The binder covers a largely helical surface near the C-terminus of the transcriptional repressor NrdR from Neorickettsia sennetsu. Hydrophobic side chains lie there among charged ones, with a basic loop from earlier in the chain alongside.

The target sequence is: MKCPFCGNRDTNVRDSRSVNEGTFIKRRRFCGECGAKFTTFETIQLKEIKVIKKNGSCESFDREKAMRSVEVALRKRPVTRERVDELMNSVIYKIERIHDAKITAKVIGELIMEELATLDKVAFIRFASVYMNFENEKDFVQLIGSLTS

The starting minibinder, 71 residues long, is: SKLMRKLINRALEALEGFDNETFERGIKEAAETGEKYTLEEVLEMADRAESPFETVVPAFAAIVAMAREEQ

Structure prediction before any mutation:
């Protein structure tokens, strides 16, 4: 692996570990020429996820946009970045198991809320308040009813 | 509605310190309170709130009561 700081082509792996239930391999690398330390992740190349917009247009799933929305909901919550990454990978995994030709933004939001409900209930409500844009009180009541089973 | 959004925002501010168990207990109590009392009674409870839990429960209960009265 080429060093991103000095361009040395022969950097060394110092540590490897399996993360996120074995879906990623995290490797800590060291450059013997400049002393830099850096981290790489290995994962299986998965097919591109397509999202159908309300107007019928199709675009690629934007993982970073989805992550930013989740991070806002989790602001000041006692949840590690590792658990947030695991949540997002779980959402992606579930999307890929859907064999329908079309995946809507609505389905993605519902999957995220499902994962948030088990991770942090407060973040769940924060995310839902933005995502669902409640039009009436019944929608809110249905949501909180789902939390109490 | 403007009232629902105000109540949600008030509750969201008070929820900052809640753990999942406390939140679940609060939601259950809010559902019971909103089914049992009138909107006016619940709003009076909200006005007397002195803790984060006492803020969240009547705020959500008011939304439950509003949904019941719309039917």
């Amino acid at each position: 692996m080429k060093c991103p700081f000095c361009g040395n082509r022969d950097t060394n792996v110092r540590d490897s570990r399996s993360v996120n239930e074995g879906t990623f391999i995290k490797r800590r690398r060291f450059c013997g020429e400049c002393g830099a330390k850096f981290t790489t992740f290995e994962t299986i190349q998965l097919k591109e996820i397509k999202v159908i917009k309300k107007n019928g247009s199709c675009e690629s799933f934007d993982r970073e946009k989805a992550m930013r929305s989740v991070e806002v909901a989790l602001r000041k919550r006692p949840v590690t970045r590792e658990r947030v990454d695991e949540l997002m990978n779980s959402v992606i995994y579930k999307i890929e198991r859907i064999h329908d030709a079309k995946i809507t933004a609505k389905v993605i939001g519902e999957l995220i809320m499902e994962e948030l409900a088990t991770l942090d209930k407060v973040a769940f409500i924060r995310f839902a308040s933005v995502y669902m844009n409640f039009e009436n009180e019944k929608d809110f009541v249905q949501l909180i009813g789902s939390l109490t089973s | 509605s403007k009232l629902m959004r105000k109540l949600i925002n008030r509750a969201l501010e008070a929820l900052e310190g809640f753990d999942n168990e406390t939140f679940e207990r609060g939601i259950k109590e809010a559902a019971e309170t909103g089914e049992k009392y009138t909107l006016e009674e619940v709003l009076e409870m909200a006005d007397r709130a002195e803790s984060p839990f006492e803020t969240v429960v009547p705020a959500f209960a008011a939304i439950v009561a509003m949904a019941r009265e719309e039917q």

Every structure and every effect on binding described here is computed rather than measured. Each mutant is built on and compared with the template, meaning the best design so far, and all substitutions are in the binder.

Met4, in the binder's first helix, rests against the target's Phe134, Asn136 and Glu137. Does M4L make the predicted association less stable?

Yes, far less stable, and the starting design remains the template. The mutant has no reliable bound pose, so there are no new contacts to read. Leucine is also hydrophobic, which suggests that methionine's reach or unbranched shape matters here.

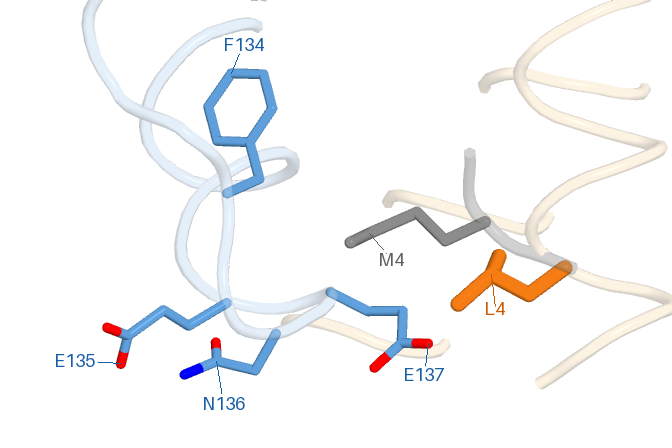
M4L laid onto the earlier design's pose, with the old side chain gray, the new one orange, and the target's Phe134, Asn136 and Glu137 blue. In every panel, a dashed line is a polar contact in that particular model; the text counts only contacts that most of the models share.

Ala31, in the binder's second helix, makes no steady contact with the target. Is it true that A31L would impair recognition?

No, recognition is predicted to improve, and A31L enters the template. Leu31 reaches the target's Ile144, although binder Ile8 loses its contact with target Phe134. The larger side chain probably helps by covering hydrophobic surface that alanine cannot reach.

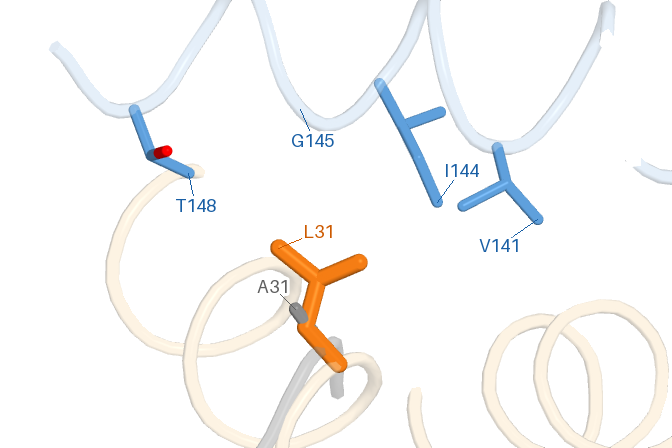
A31L with the target's Val141, Ile144 and Thr148.

The binder's Asn20, in helix 2, lies against target Lys121 and hydrogen-bonds to its backbone, while Thr55, in binder helix 4, has no steady target contact. Is N20I/T55A predicted to bind more strongly?

No, it is predicted to bind much more weakly and is set aside. It cannot be placed on the target with confidence. Isoleucine's side chain cannot form hydrogen bonds, which may contribute, but the effects of the two substitutions cannot be separated.

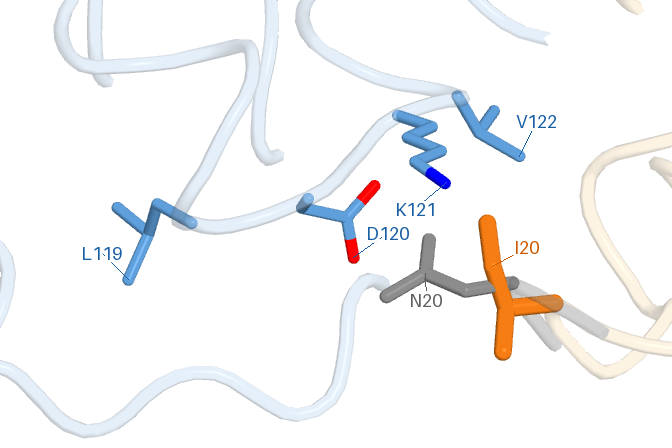
N20I with the target's Leu119, Asp120, Lys121 and Val122.

Ala67, in the binder's fourth helix, sits against target Glu137. Is A67N neutral as far as binding goes?

No, it is predicted to be highly detrimental, so alanine stays. No dependable complex emerges. The helix may approach the target too closely here to accept a larger, polar side chain.

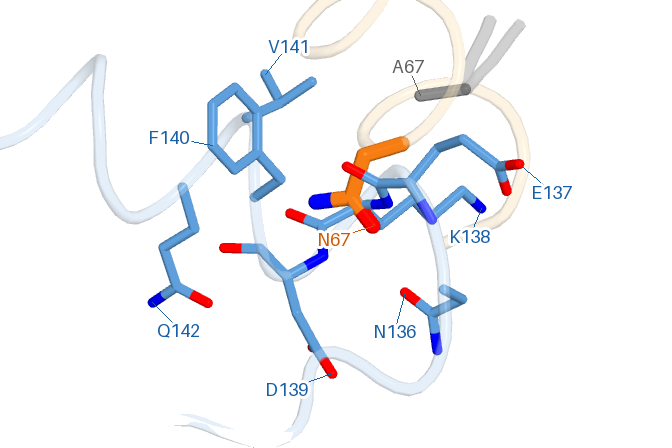
A67N laid onto the earlier design's pose, near the target's Glu137, Lys138 and Val141.

N20Y puts an aromatic ring in place of the binder amide that bonds to the backbone of target Lys121. Is binding preserved, improved or reduced?

Predicted binding is sharply reduced, and the template keeps Asn20. The mutant finds no convincing pose. In this template, losing the hydrogen bond or accommodating the ring may be more than the other contacts can offset.

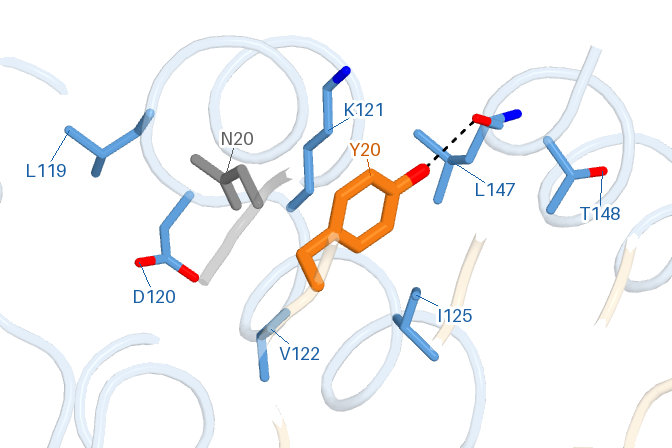
N20Y with the target's Leu119, Asp120, Lys121 and Val122.

Binder Met4 now touches the target's Asn136 and Glu137, and the binder's last residue, Gln71, grazes target Lys138. Does M4Q/Q71W destabilize the association?

Yes, the modelled association is much less stable, and neither substitution is kept. The bound arrangement is too uncertain to interpret. Together with M4L, this suggests that position 4 suits a side chain both flexible and nonpolar, although Trp71 could also be responsible.

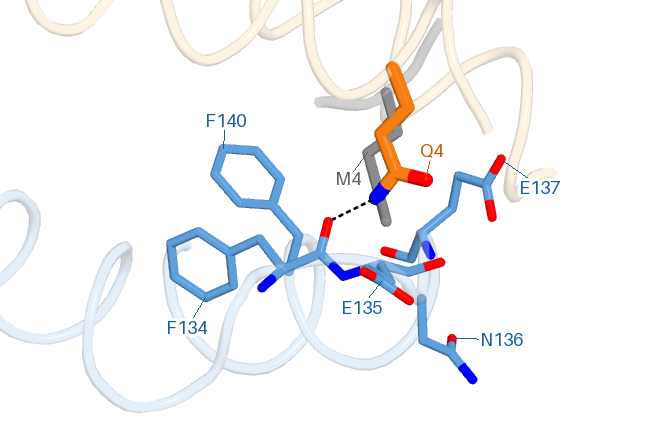
M4Q with the target's Phe134, Asn136, Glu137 and Phe140.

Leu15, in binder helix 1, only brushes the target's Arg77, Val122, Ile125 and Arg126. Glu70, in binder helix 4, lies near the similarly charged target Glu137. Would L15A/E70N impair recognition?

No, computed recognition improves, and both substitutions join the template. Asn70 hydrogen-bonds to Glu137, while Ala15 lightly touches Arg77 and Val122. Binder Met4 gains contact with target Phe140, and binder Asn20 bonds to the backbone of target Leu119, though binder Phe23 loses target Leu147. Trading charge repulsion for a hydrogen bond is a plausible explanation, but neither substitution is tested alone.

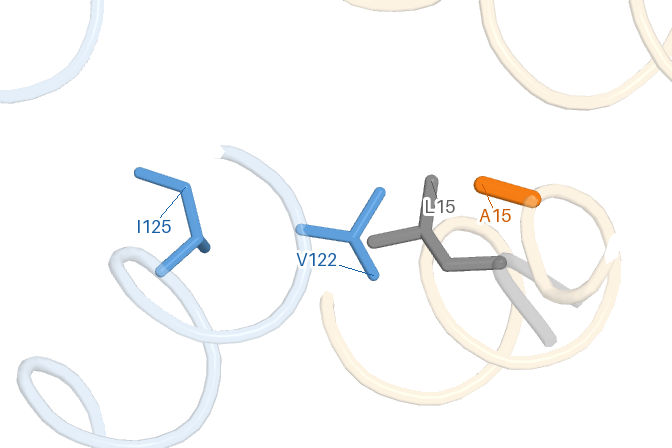
L15A with the target's Val122 and Ile125.

Phe23, in binder helix 2, nestles against the target's Lys121, Val122 and Ile125. Is the F23Y mutant expected to bind more strongly?

No, it is expected to bind more weakly, so phenylalanine stays. Tyr23 keeps the same partners, while binder Asn20 loses its packing against target Asp120. The added hydroxyl may be costly to bury in these largely nonpolar surroundings.

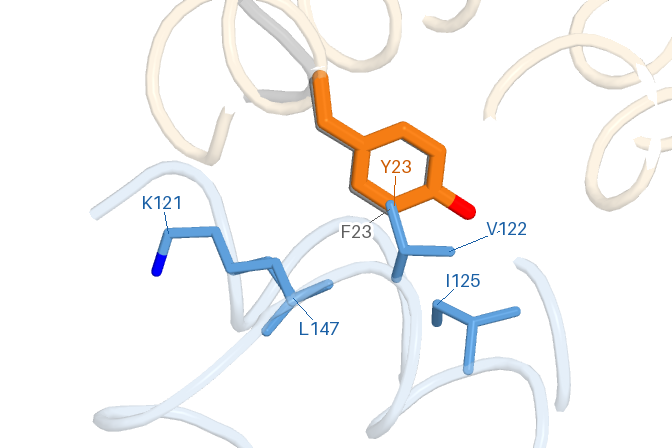
F23Y with the target's Lys121, Val122, Ile125 and Leu147.

Ser1, at the binder's N-terminus, hydrogen-bonds to target Glu137. Is S1N a neutral change?

Yes, it is about neutral in the prediction, and the template is unchanged. Asn1 also bonds to Glu137, so either small polar residue seems able to fill this role.

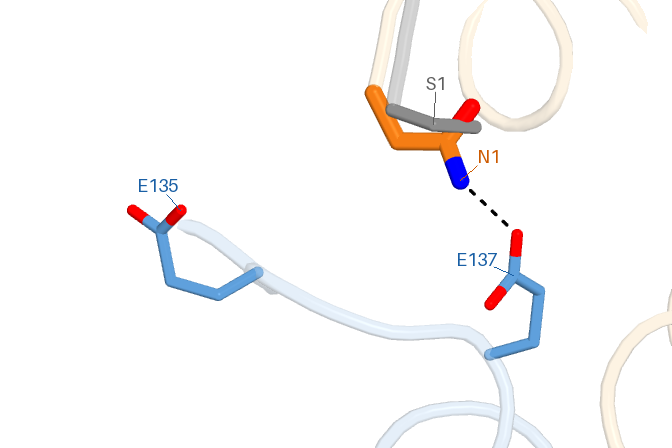
S1N with the target's Glu135 and Glu137.

The binder's Ala15 makes only glancing contact with the target's Arg77 and Val122. Following A15E, is binding preserved, improved or reduced?

It is predicted to be reduced, and Ala15 is retained. Glu15 makes a backbone hydrogen bond with Arg77, binder Arg5 bonds to target Asn133, and binder Phe60 meets target Ile125. These gains do not explain the decline. One possibility is that a carboxylate sheds water unfavorably beside the hydrophobic Val122.

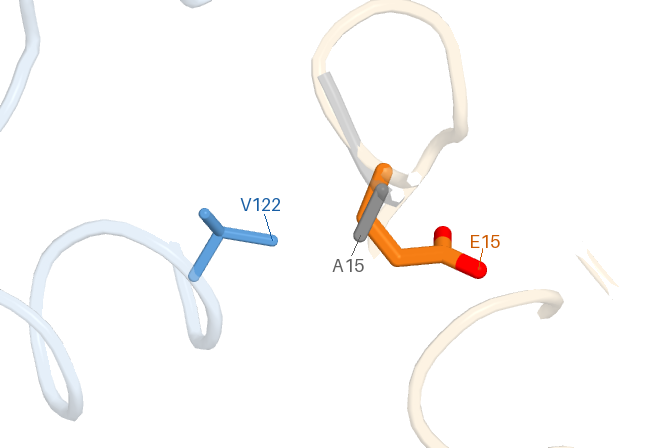
A15E with the target's Val122.

Binder Ser1 bonds to target Glu137, and Leu12, in binder helix 1, leans on the target's Ile125 and Arg126. Does S1E/L12K make the association less stable?

Yes, predicted stability falls steeply, and the pair is dropped. There is no trustworthy pose to inspect, but each substitution could bring like charges together: Glu1 near Glu137, and Lys12 near Arg126. Lysine could also spoil hydrophobic packing with Ile125. Either change, or both, may account for the loss.

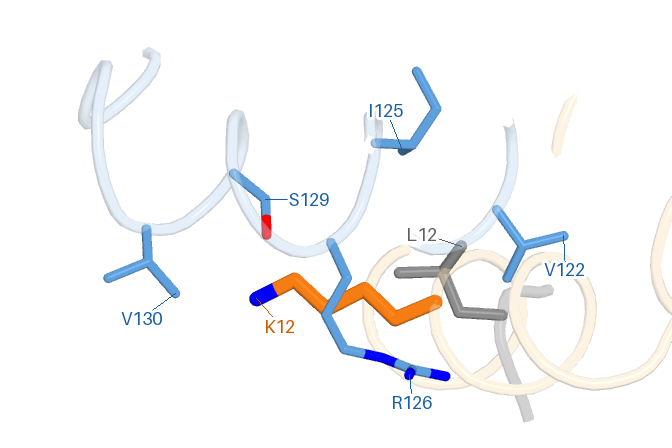
L12K laid onto the earlier design's pose, near the target's Val122, Ile125, Arg126 and Ser129.

In the current template, Asn20 bonds to the backbones of the target's Leu119 and Lys121 and lies against its Asp120 and Lys121. Is it true that N20Y would impair recognition in this setting?

No, predicted recognition stays about steady, and the template stands. Tyr20 touches Asp120 but makes neither hydrogen bond. Binder Glu16 gains a salt bridge with target Arg75, while the binder's Met4 and Glu24 lose the target's Phe140 and Thr148, respectively. The same substitution fares very badly before L15A/E70N, so that pair may make the interface less dependent on Asn20. A substitution's effect can depend on the sequence around it.

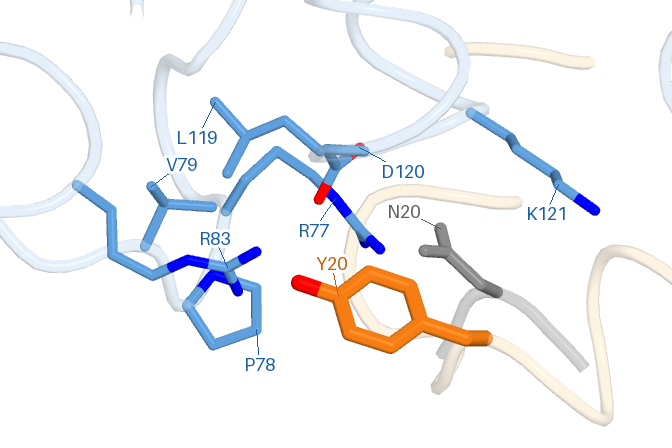
N20Y with the target's Arg77, Leu119, Asp120 and Lys121.

Phe18, in the loop after binder helix 1, makes a backbone hydrogen bond with target Arg77. Glu24, in binder helix 2, contacts the target's Lys121 and Thr148. Is F18E/E24W predicted to bind more tightly?

No, the prediction is for weaker binding, and neither substitution carries forward. Glu18 keeps the backbone bond, Trp24 adds target Leu147, and binder Leu31 reaches Thr148, but binder Asn20 loses its bond to target Leu119. Removing the negative charge beside Lys121, or a ring that may support the binder's loop, could outweigh the extra packing.

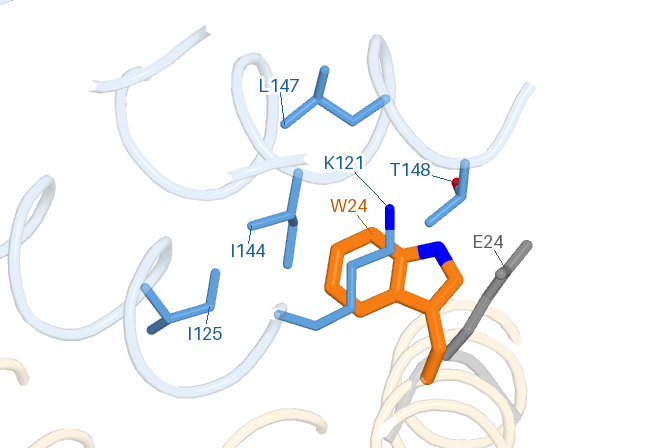
E24W with the target's Lys121, Leu147 and Thr148.

Val64, in binder helix 4, meets target Val141. Is V64S neutral for binding?

Yes, its computed effect is roughly neutral, and the template keeps valine. Ser64 scarcely reaches Val141. The binder's Glu24 and Phe60 pick up the target's Leu147 and Ile144, respectively, while binder Lys28 loses target Thr148. The valine contact may be dispensable, or these shifts may compensate for it.

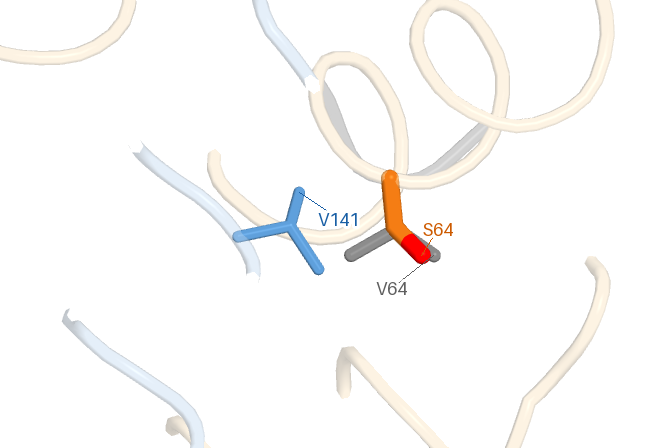
V64S with the target's Val141.

Asp19, in the loop before binder helix 2, just skims target Arg77. Does D19S preserve, improve or reduce binding?

Predicted binding is preserved, with no change of template. Ser19 has no steady target contact, suggesting that the aspartate's marginal approach to the arginine contributes little despite their opposite charges.

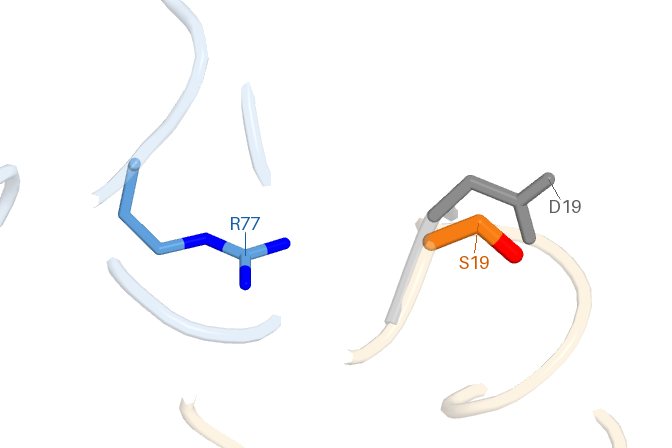
D19S with the target's Arg77.

Leu39, in binder helix 3, has no consistent contact with the target. Does L39S make the association less stable?

No, the modelled association becomes more stable, and L39S is taken into the template. Ser39 also makes no steady contact, and binder Met4 loses target Phe140, so the contacts do not explain the gain. An indirect effect on how the binder's helices settle is possible.

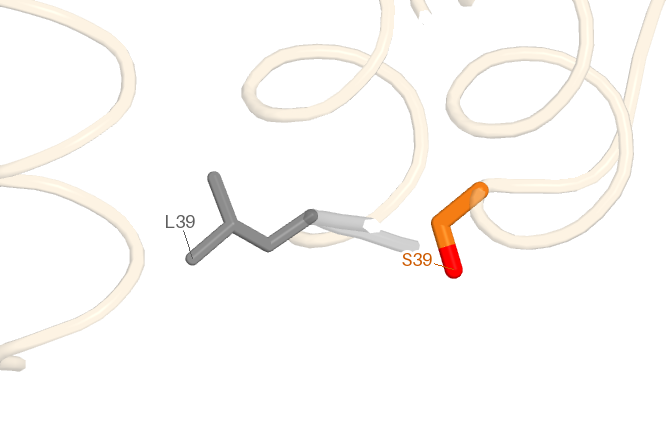
L39S with the old binder laid onto the new pose and no target residue close enough to be drawn.

Met66, in binder helix 4, lies against target Glu137. Would M66E impair recognition?

Yes, recognition is predicted to suffer, so methionine remains. Glu66 still touches Glu137, but now two negative charges sit close together, and their repulsion is the likely cost.

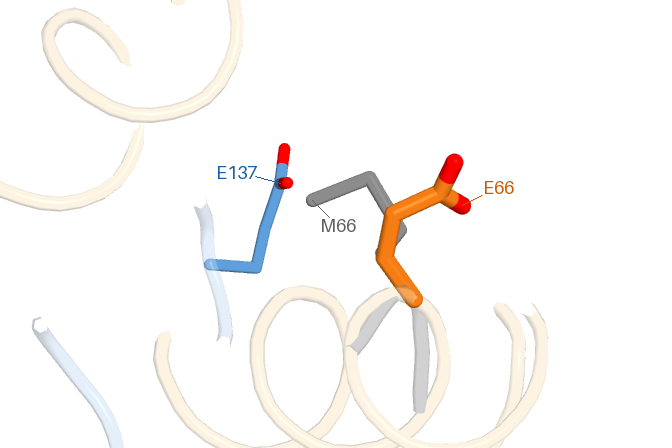
M66E with the target's Glu137.

L12F exchanges the binder leucine resting on the target's Ile125 and Arg126 for an aromatic residue. Is this mutant expected to bind more strongly?

No, it is expected to bind more weakly, and Leu12 is kept. Phe12 touches the same residues, but binder Arg5 loses its hydrogen bond to the backbone of target Ser129, and the binder's Glu24 and Ile27 lose the target's Thr148 and Leu147, respectively. The bulkier ring may nudge the binder out of its close fit.

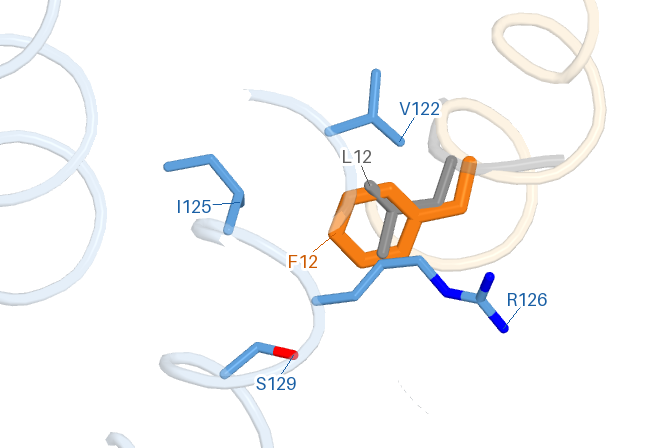
L12F with the target's Val122, Ile125, Arg126 and Ser129.

The best design in the series carries L15A/A31L/L39S/E70N. It ranks far above the start in predicted binding, and its interface is modelled with confidence.

Its sequence is: SKLMRKLINRALEAAEGFDNETFERGIKEALETGEKYTSEEVLEMADRAESPFETVVPAFAAIVAMARENQ

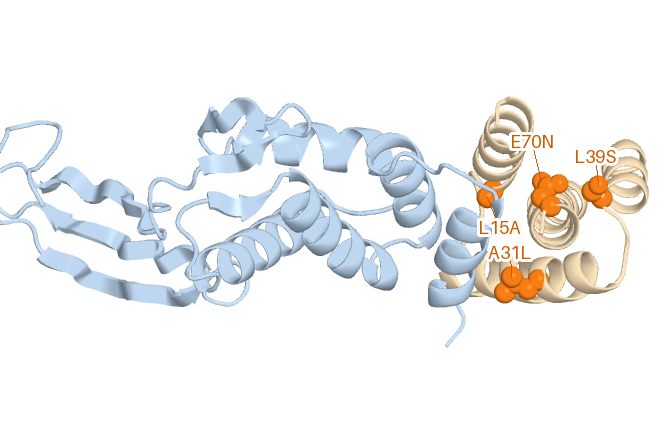
The whole final complex, with the target pale blue, the binder pale orange, and the side chains that differ from the start as orange spheres.

The predictions favor a binder that covers the target's hydrophobic helical surface with well-fitted nonpolar side chains. The binder's Leu12 and Phe23 meet target Ile125, its Ile8, Phe60 and Ile63 meet target Phe140, and its Ile27 and Leu31 meet target Ile144. Fit appears to matter alongside hydrophobicity: leucine is preferred to alanine at binder position 31 and to phenylalanine at 12, methionine to leucine at 4, and phenylalanine to tyrosine at 23. Position 67 favors small alanine over asparagine, whereas 64 tolerates serine.

Around this patch, the favored design makes polar contacts. Its Glu16 pairs with target Lys76, its residues 15, 16 and 18 make backbone hydrogen bonds with target Arg77, and its Asn20 bonds to the target backbone at Thr118, Leu119 and Lys121. Asparagine is the safer choice at position 20, since tolerance of tyrosine depends on the template. Serine is favored at 39 for reasons the contacts do not reveal. Near target Glu137, the predictions favor uncharged binder residues such as Ser1, Met66 and Asn70. They disfavor glutamate in that neighborhood, most clearly at position 66, and also at position 15 beside target Val122.